Variants of a minibinder against the transcription repressor NadR

The target was the transcription repressor NadR from Negativicutes, with the sequence: MRTEERRNKVLQSLQNSKEPLTGTQLAAEYGVSRQIIVGDISILRAMGTPIYATPRGYILPEKKQSKGTVIATITCRHDGRDMRRELETIVDEGACVRDVIVEHPVYGEIHGHLMLSSRHDIDVFIEKMEQSKAKPLLDVSSGVHLHTLEVPDTEALNRIVEKLKKLGILAEGGQV

The starting design was a minibinder of 72 residues: HPSEEEQERFQRLMQAFTEAFRQAKNNDDLLDSLMEIARQFGMGDDDEKFEEFFRQFELFLIMYLMSAPANQ

Predicted structure:
């Protein structure tokens, strides 16, 4: 079985299961090492699949937004100095920043799972980044990235958009 | 309080992730490179270390996507 084909089958197994599936179960199902399954899961998550690792295994929850919320995508452009301000502007309106998405010339859309809902979540996230001390390569993007937001209502989304525009963070044409 | 040696090892790992991510031609090529990095760092020998390795790669990826380009 080709690696990409196996990865798609792993996704199908998770989509069809109501119970968590362990790496061991998936490895046995597809006749590969557990390490290969872990790699597949990591690539799937990077490609935007919201797989959760739990103590009982991997799960792909059904896409359900919170009752009464709005899901929206915004496009932002900034350098790292504006990252905290961008994130705080969003969560201060009661929104959750679910992810970050960047278009890459080789990989297409790459997704990072965030789930930031508060200034505390942002503080923890930024502390982890500072501990890494790694610096990214300049060729990933022009500083343009997308966020999937879960927002309390359309009015909150409009306030977020207006504030980010005034800060110069929202990219032109940046709702998709 | 990580030792100086632990900090240098972590920096080498982040550099290895950066190079693999930049040079890979597709997702399969990236995965192959990550598997080799895990072996080089002694994290390919058991499943718990291997899971931690990919958890570190996913953290690297988020930091990479959210950070401004390095001006070096």
């Amino acid at each position: 079985m080709r690696t990409e084909e196996r990865r798609n089958k792993v996704l199908q197994s998770l989509q069809n299961s109501k119970e968590p599936l362990t790496g061991t179960q998936l490895a046995a199902e597809y006749g590969v090492s557990r390490q290969i399954i872990v790699g597949d899961i990591s690539i799937l998550r990077a490609m935007g699949t919201p797989i959760y690792a739990t103590p009982r295994g991997y799960i792909l929850p059904e896409k359900k937004q919170s009752k009464g919320t709005v899901i929206a995508t915004i496009t932002c452009r900034h350098d790292g100095r504006d990252m905290r301000r961008e994130l705080e502007t969003i969560v201060d309106e009661g929104a959750c920043v679910r992810d970050v998405i960047v278009e890459h010339p080789v990989y297409g859309e790459i997704h990072g799972h965030l789930m930031l809902s508060s200034r505390h979540d942002i503080d923890v996230f930024i502390e982890k980044m500072e501990q890494s001390k790694a610096k990214p390569l300049l060729d990933v993007s022009s500083g343009v990235h997308l966020h999937t937001l879960e927002v309390p209502d359309t009015e909150a989304l409009n306030r977020i958009v207006e504030k980010l525009k005034k800060l110069g963070i929202l990219a032109e044409g940046g709702q998709v | 309080h990580p030792s100086e040696e632990e900090q240098e090892r972590f920096q080498r790992l982040m550099q290895a992730f950066t190079e693999a991510f930049r040079q890979a031609k597709n997702n399969d090529d990236l995965l192959d490179s990550l598997m080799e990095i895990a072996r080089q760092f002694g994290m390919g020998d058991d499943d718990e270390k291997f899971e931690e390795f990919f958890r570190q790669f996913e953290l690297f990826l988020i930091m990479y996507l959210m950070s401004a380009p390095a001006n070096q």

All structures and binding outcomes described here were predicted by computation, and none was measured.

The starting design served as the initial reference. The first variant had alanine in place of Pro69, which lay at the end of the binder's third helix against target Leu138. According to the model, this edit likely enhanced binding, and the variant became the reference. Ala69 made no lasting contact, and binder Glu51 and Tyr64 lost packing, so the contacts did not explain the gain. Removing proline may have let the helix finish more regularly.

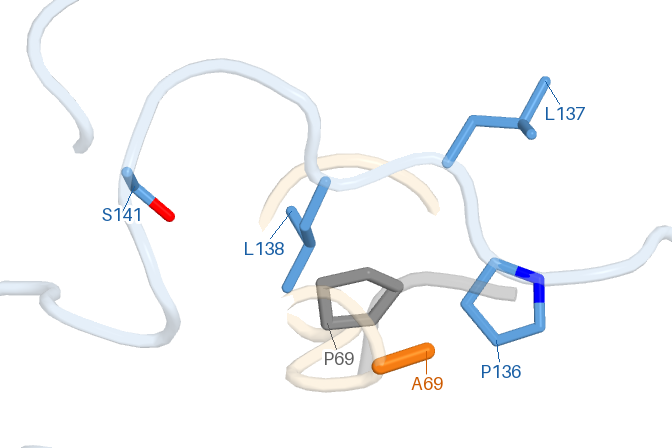
Alanine in place of Pro69 near target Pro136 and Leu138, with the old side chain in gray, the new one in orange and the target's residues in blue. Throughout, dashed lines are the polar contacts of just the one model drawn; only those that persist from model to model count as bonds in the text.

The second variant had serine in place of Phe10 in the first helix and glutamine in place of Phe50 in the third. Phe10 had rested on target Gln131 and Ser132, and Phe50 on target Gln35 and Val38. Following these edits, the binder was expected to bind about as tightly as the reference, which was retained. Ser10 had no steady partner and Gln50 kept only Gln35, suggesting that neither ring was essential.

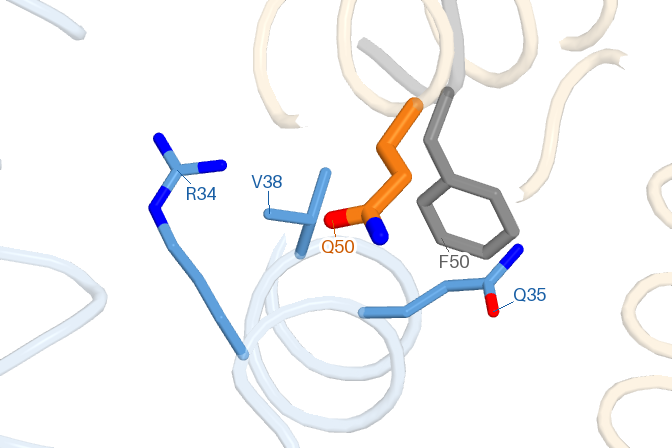
Glutamine in place of Phe50, with target Arg34, Gln35 and Val38.

Valine was next put in place of Ala68, a third-helix residue that grazed target Leu138 and Gly143. The edit was predicted to be neutral for binding and was not kept. Val68 only brushed target Ser141, so its added nonpolar surface probably found little to cover.

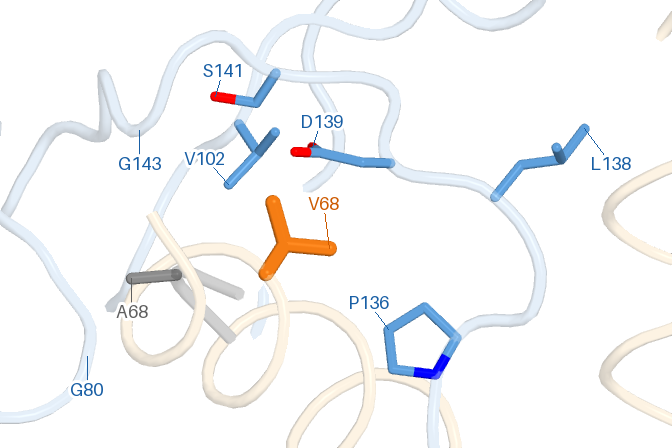
Valine in place of Ala68, with target Leu138, Ser141 and Gly143.

Another variant had phenylalanine in place of Ala69, which lacked a steady partner. With this edit, modelled recognition of the target continued essentially unaltered, and alanine stayed. The ring reached target Gly143 and His145 without evident benefit, consistent with the absence of proline mattering more here than side-chain size.

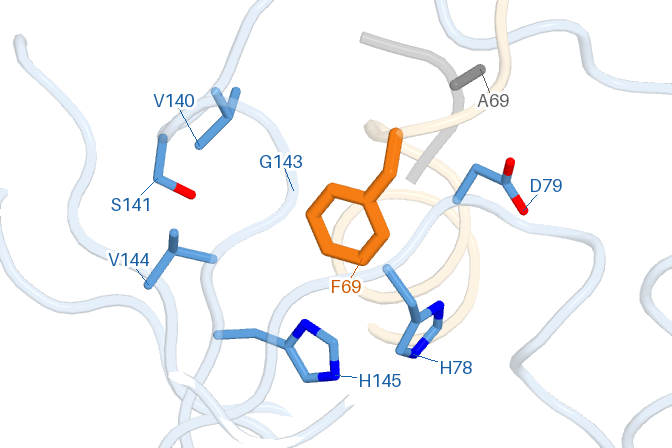
Phenylalanine in place of Ala69, with target His78, Gly143 and His145.

In the second helix, threonine was put in place of Asp28 and serine in place of Leu31. Asp28 had touched target Thr3 and formed a salt bridge with target Arg7, while Leu31 lay over target Gly39. The model indicated that the pair likely diminished binding, and it was set aside. The variant could not be placed reliably on the target. Threonine lacks the charge to pair with arginine, and serine is too small to cover the surface a glycine leaves open, so either loss could have been responsible.

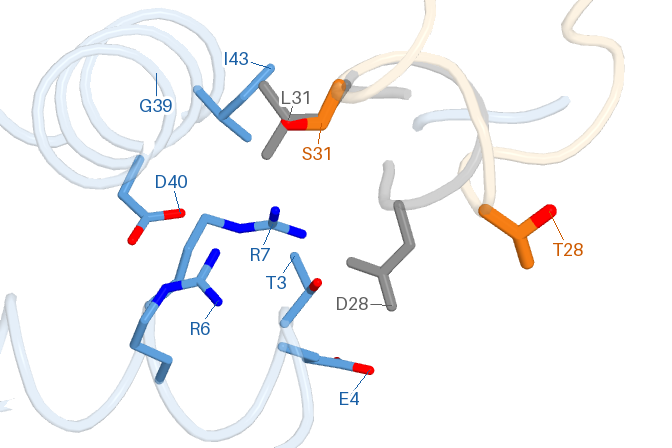
Threonine in place of Asp28 and serine in place of Leu31, with target Thr3, Arg7, Gly39 and Ile43.

The sixth variant carried methionine in place of Phe10 and arginine in place of Thr18, both in the first helix. Phe10 had contacted target Gln131 and Ser132, and Thr18 target Leu137. After these edits, the binder was predicted to hold the target about as tightly as before, and neither was adopted. Met10 still reached Ser132 and Arg18 still lay on Leu137, so their flexible chains apparently supplied comparable packing.

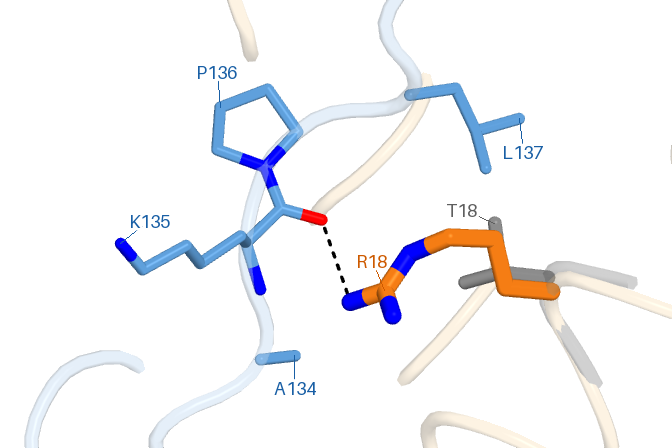
Arginine in place of Thr18, with target Lys135, Pro136 and Leu137.

Valine was then tried in place of Pro2, which lightly touched target Gln131 from the binder's N-terminal loop. Applied to this binder, the edit was computed to be neutral, leaving the reference unchanged. Val2 made no persistent contact, and this end of the chain probably contributed little.

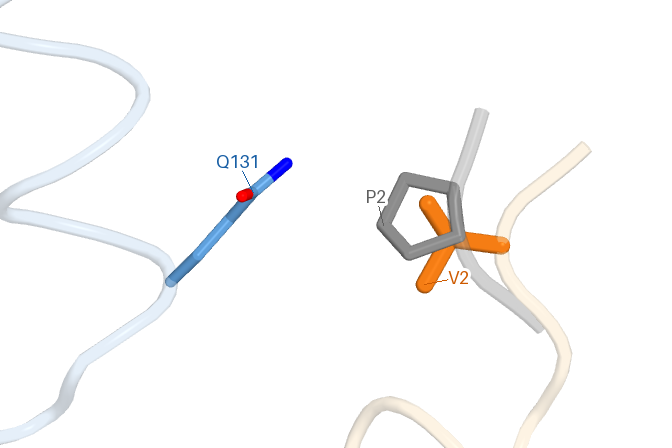
Valine in place of Pro2, with target Gln131.

The eighth variant had proline in place of Leu59, which leaned on target Lys128 from the middle of the third helix. Recognition was predicted to deteriorate sharply, and the edit was discarded. No dependable binding arrangement emerged. Proline cannot donate a backbone hydrogen bond, so besides removing the leucine it probably distorted the helix that carried much of the interface.

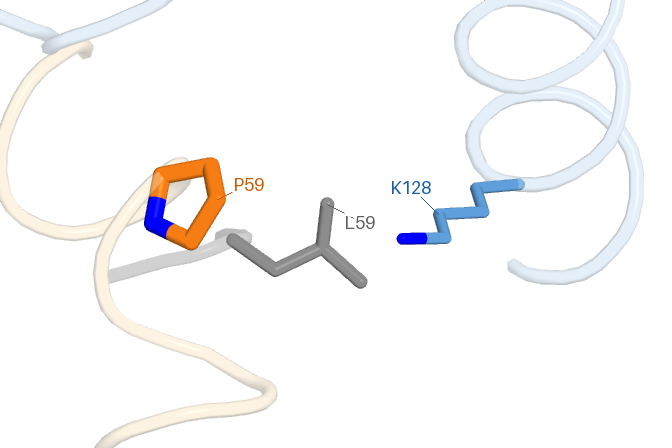
Proline in place of Leu59 beside target Lys128, with the variant laid onto the earlier design's pose.

Glutamate in place of Asp47 was combined with leucine in place of Ala68, at opposite ends of the third helix. Asp47 had packed against target Arg34 and formed a salt bridge with it, whereas Ala68 skimmed target Leu138 and Gly143. By the model's account, the edits likely weakened binding, and they were not kept. The binder's position was uncertain. The longer acid may have paired less well with Arg34, or leucine may have been crowded where valine had fitted, but the two effects could not be separated.

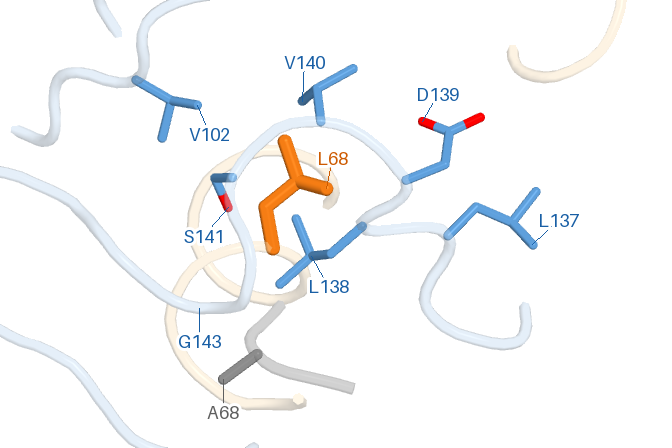
Leucine in place of Ala68 near target Leu138, Ser141 and Gly143, with the variant laid onto the earlier design's pose.

The tenth variant had glutamate in place of Phe57 and valine in place of Asn71, third-helix residues in marginal contact with target Ser42 and His78, respectively. Following these edits, the binder was expected to bind far less tightly, and the reference stood. The model settled on no clear pose, and such light contacts did not explain so large a loss. Phe57 may have supported the binder's own fold, although its edit was not tested alone.

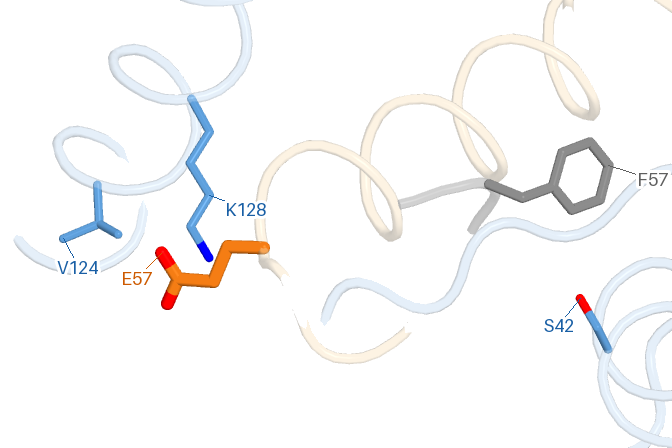
Glutamate in place of Phe57 with target Ser42, Val124 and Lys128, the variant being laid onto the earlier design's pose.

Asparagine was next put in place of Phe21. This first-helix residue had nestled against target His104, Tyr107 and Ile110, with a backbone hydrogen bond to Tyr107. The edit was predicted to be highly detrimental to binding and was rejected. The complex could not be modelled with confidence, plausibly because a small polar amide could not replace a ring in this aromatic and aliphatic patch.

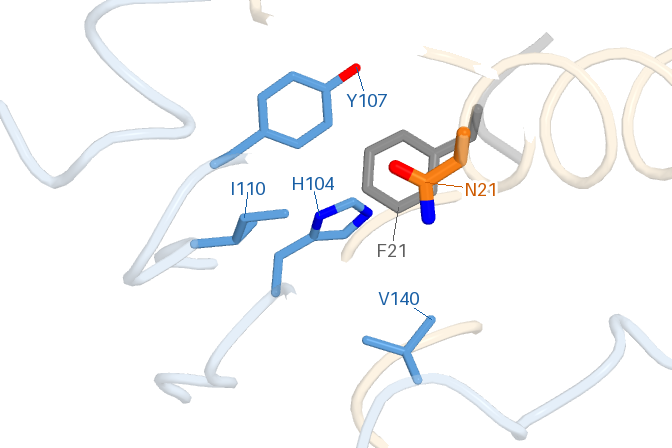
Asparagine in place of Phe21, with target His104, Tyr107 and Ile110.

The twelfth variant had aspartate in place of Ala68, at the fringe of target Leu138 and Gly143. Computed recognition remained much as it was, and alanine was retained. Asp68 formed a hydrogen bond with target Ser141, while binder Thr18 lost its contact with target Leu137. The new bond may merely have replaced bonds to water.

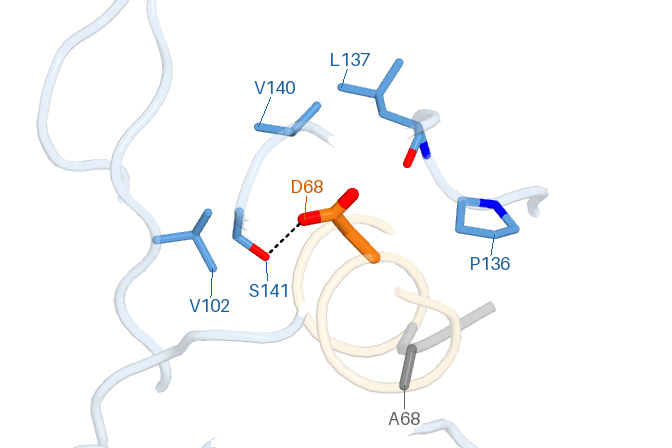
Aspartate in place of Ala68 near target Val140 and Ser141, with the old binder laid onto the new pose.

Tyrosine was then put in place of Leu65, which pressed from the third helix onto the target's strand residues Val100, Val102, Ile110 and His111. In the model, this edit likely diminished binding greatly, and leucine stayed. No trustworthy pose was obtained. This largely nonpolar site probably had no room for a longer, rigid ring or no partner for its hydroxyl.

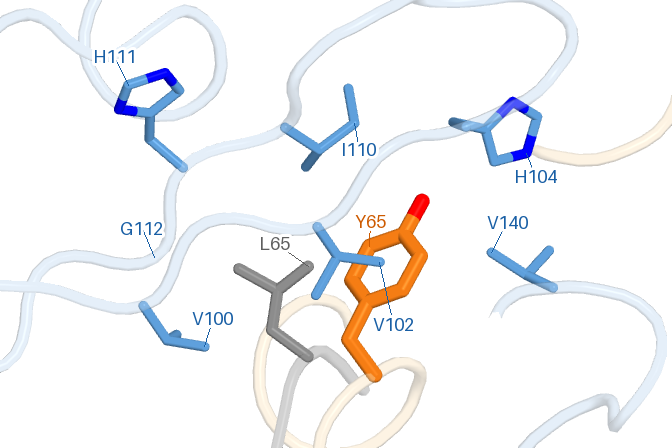
Tyrosine in place of Leu65, with target Val100, Val102, Ile110 and His111.

The fourteenth variant had glycine in place of Ile62 and methionine in place of Ser67, both in the third helix. Ile62 had contacted target Gly112, His113, Leu114 and Phe125, and Ser67 target Pro136 and Leu138. With both edits, the binder was predicted to bind far more tightly, and it became the reference. Gly62 only skirted the surface that isoleucine had covered, while Met67 lay against target Met129, Ala134 and Pro136. Methionine may have buried more nonpolar surface, and glycine may have let the helix settle closer to the target's strands, but neither edit was isolated.

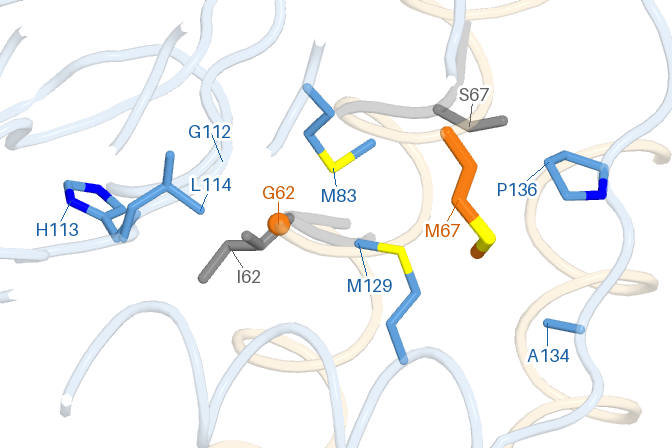
Glycine in place of Ile62 and methionine in place of Ser67, with target Gly112, Leu114, Met129, Ala134 and Pro136.

Glutamate in place of Arg22, in the first helix, was paired with glycine in place of Asn26, in the following loop. Arg22 had rested on target Leu137, and Asn26 had just reached target Val106 and Tyr107. The pair was predicted to be beneficial for binding and was carried forward. Glu22 kept the packing and added a hydrogen bond to the Leu137 backbone, Gly26 remained in faint contact, and binder Tyr64 and Ala68 gained packing on target Leu138. The benefit could have come from the new bond, from an easier turn at glycine, or from both.

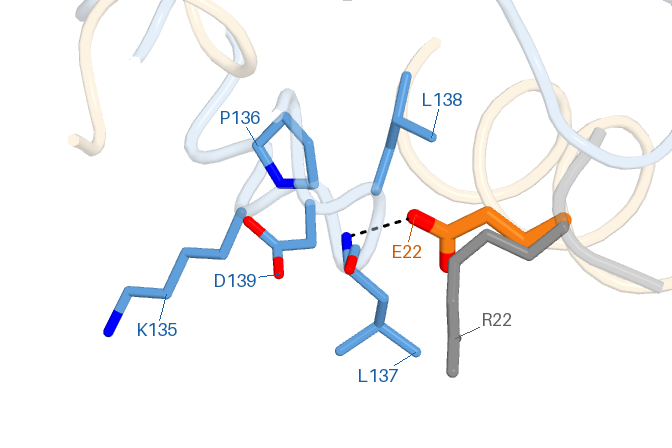
Glutamate in place of Arg22, with target Pro136, Leu137 and Leu138.

The next variant had isoleucine in place of Phe21 and tryptophan in place of Tyr64. Phe21 had occupied the target's His104, Tyr107 and Ile110 patch, while Tyr64, in the third helix, lay on target Pro136 and Leu138 and hydrogen-bonded to the Leu138 backbone. Recognition was expected to deteriorate, and neither edit was kept. Ile21 retained only its contacts with Tyr107, and Trp64 touched His104 and Pro136 but lost Leu138 and the hydrogen bond. Either poorer filling of the patch or the missing tyrosine hydroxyl could have caused the decline.

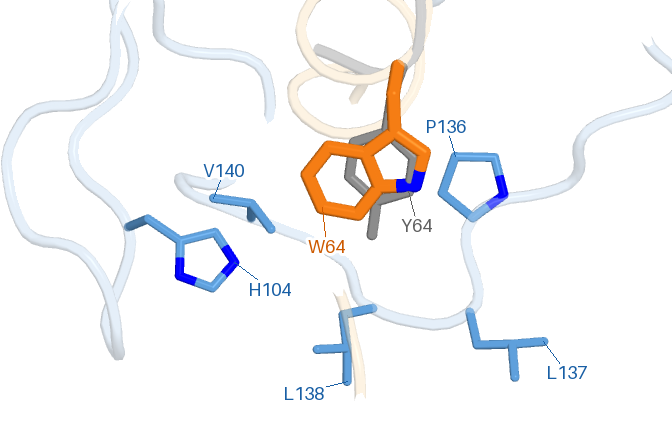
Tryptophan in place of Tyr64, with target His104, Pro136 and Leu138.

Isoleucine was also tried in place of Gly26, the loop residue that brushed target Val106 and Tyr107. According to the model, this likely reduced binding severely, and glycine was retained. Ile26 found no steady partner, and binder Leu30, Leu31 and Gln72 lost their packing on target Tyr107, Ile43 and Val140, respectively. Glycine and asparagine both adopt turn conformations that isoleucine disfavors, so a strained loop may have shifted the second helix.

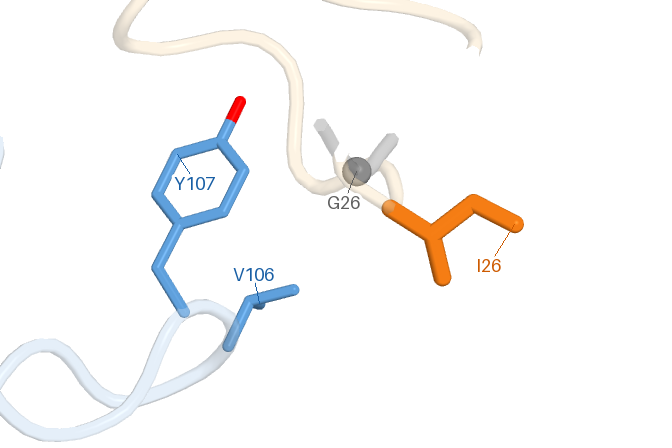
Isoleucine in place of Gly26, with target Val106 and Tyr107.

The best design overall was the fifteenth variant, which carried Glu22, Gly26, Gly62, Met67 and Ala69. It ranked far above the starting design in predicted binding, and its interface was modelled with confidence. Its sequence was: HPSEEEQERFQRLMQAFTEAFEQAKGNDDLLDSLMEIARQFGMGDDDEKFEEFFRQFELFLGMYLMMAAANQ

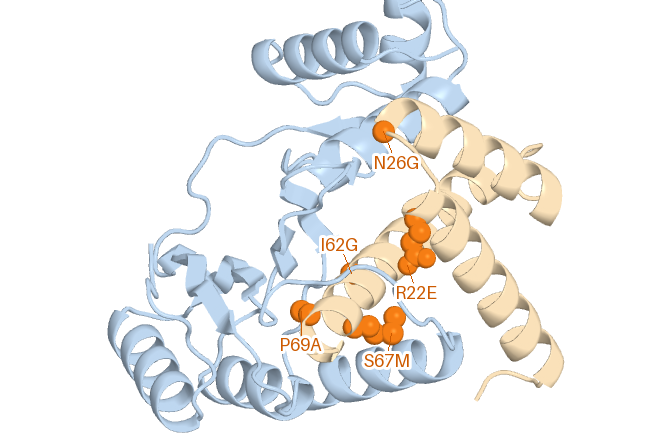
The whole final complex, with the target in pale blue, the binder in pale orange and the side chains that differ from the start as orange spheres.

Taken together, the predictions favored a binder whose third helix laid fitted nonpolar side chains on the target's strands and neighboring surfaces. Leucine at position 65 suited target Val100, Val102 and Ile110, and methionine at 67, introduced with glycine at 62, covered target Met129, Ala134 and Pro136. Binder Tyr64 supplied a ring and a hydrogen bond at target Leu138. In the first helix, the predictions favored phenylalanine at 21 against target His104, Tyr107 and Ile110, and glutamate at 22 toward the backbone of target Leu137, together with glycine at 26.

The best design also kept leucine at 31 over target Gly39, and acids at 28, 47, 51 and 58 facing target Arg7, Arg34 and Arg45, though none of these was tested alone. Binder Phe54, Met63 and Met66 packed broadly but were never varied. Positions 2, 10, 18 and 50 tolerated the edits tried, and larger side chains at 68 and 69 offered no advantage over alanine. The predictions argued against proline in the third helix, tyrosine at 65, a small polar residue at 21 and isoleucine at 26, and, less certainly, against a charge at 57 or the loss of Asp28 and Leu31.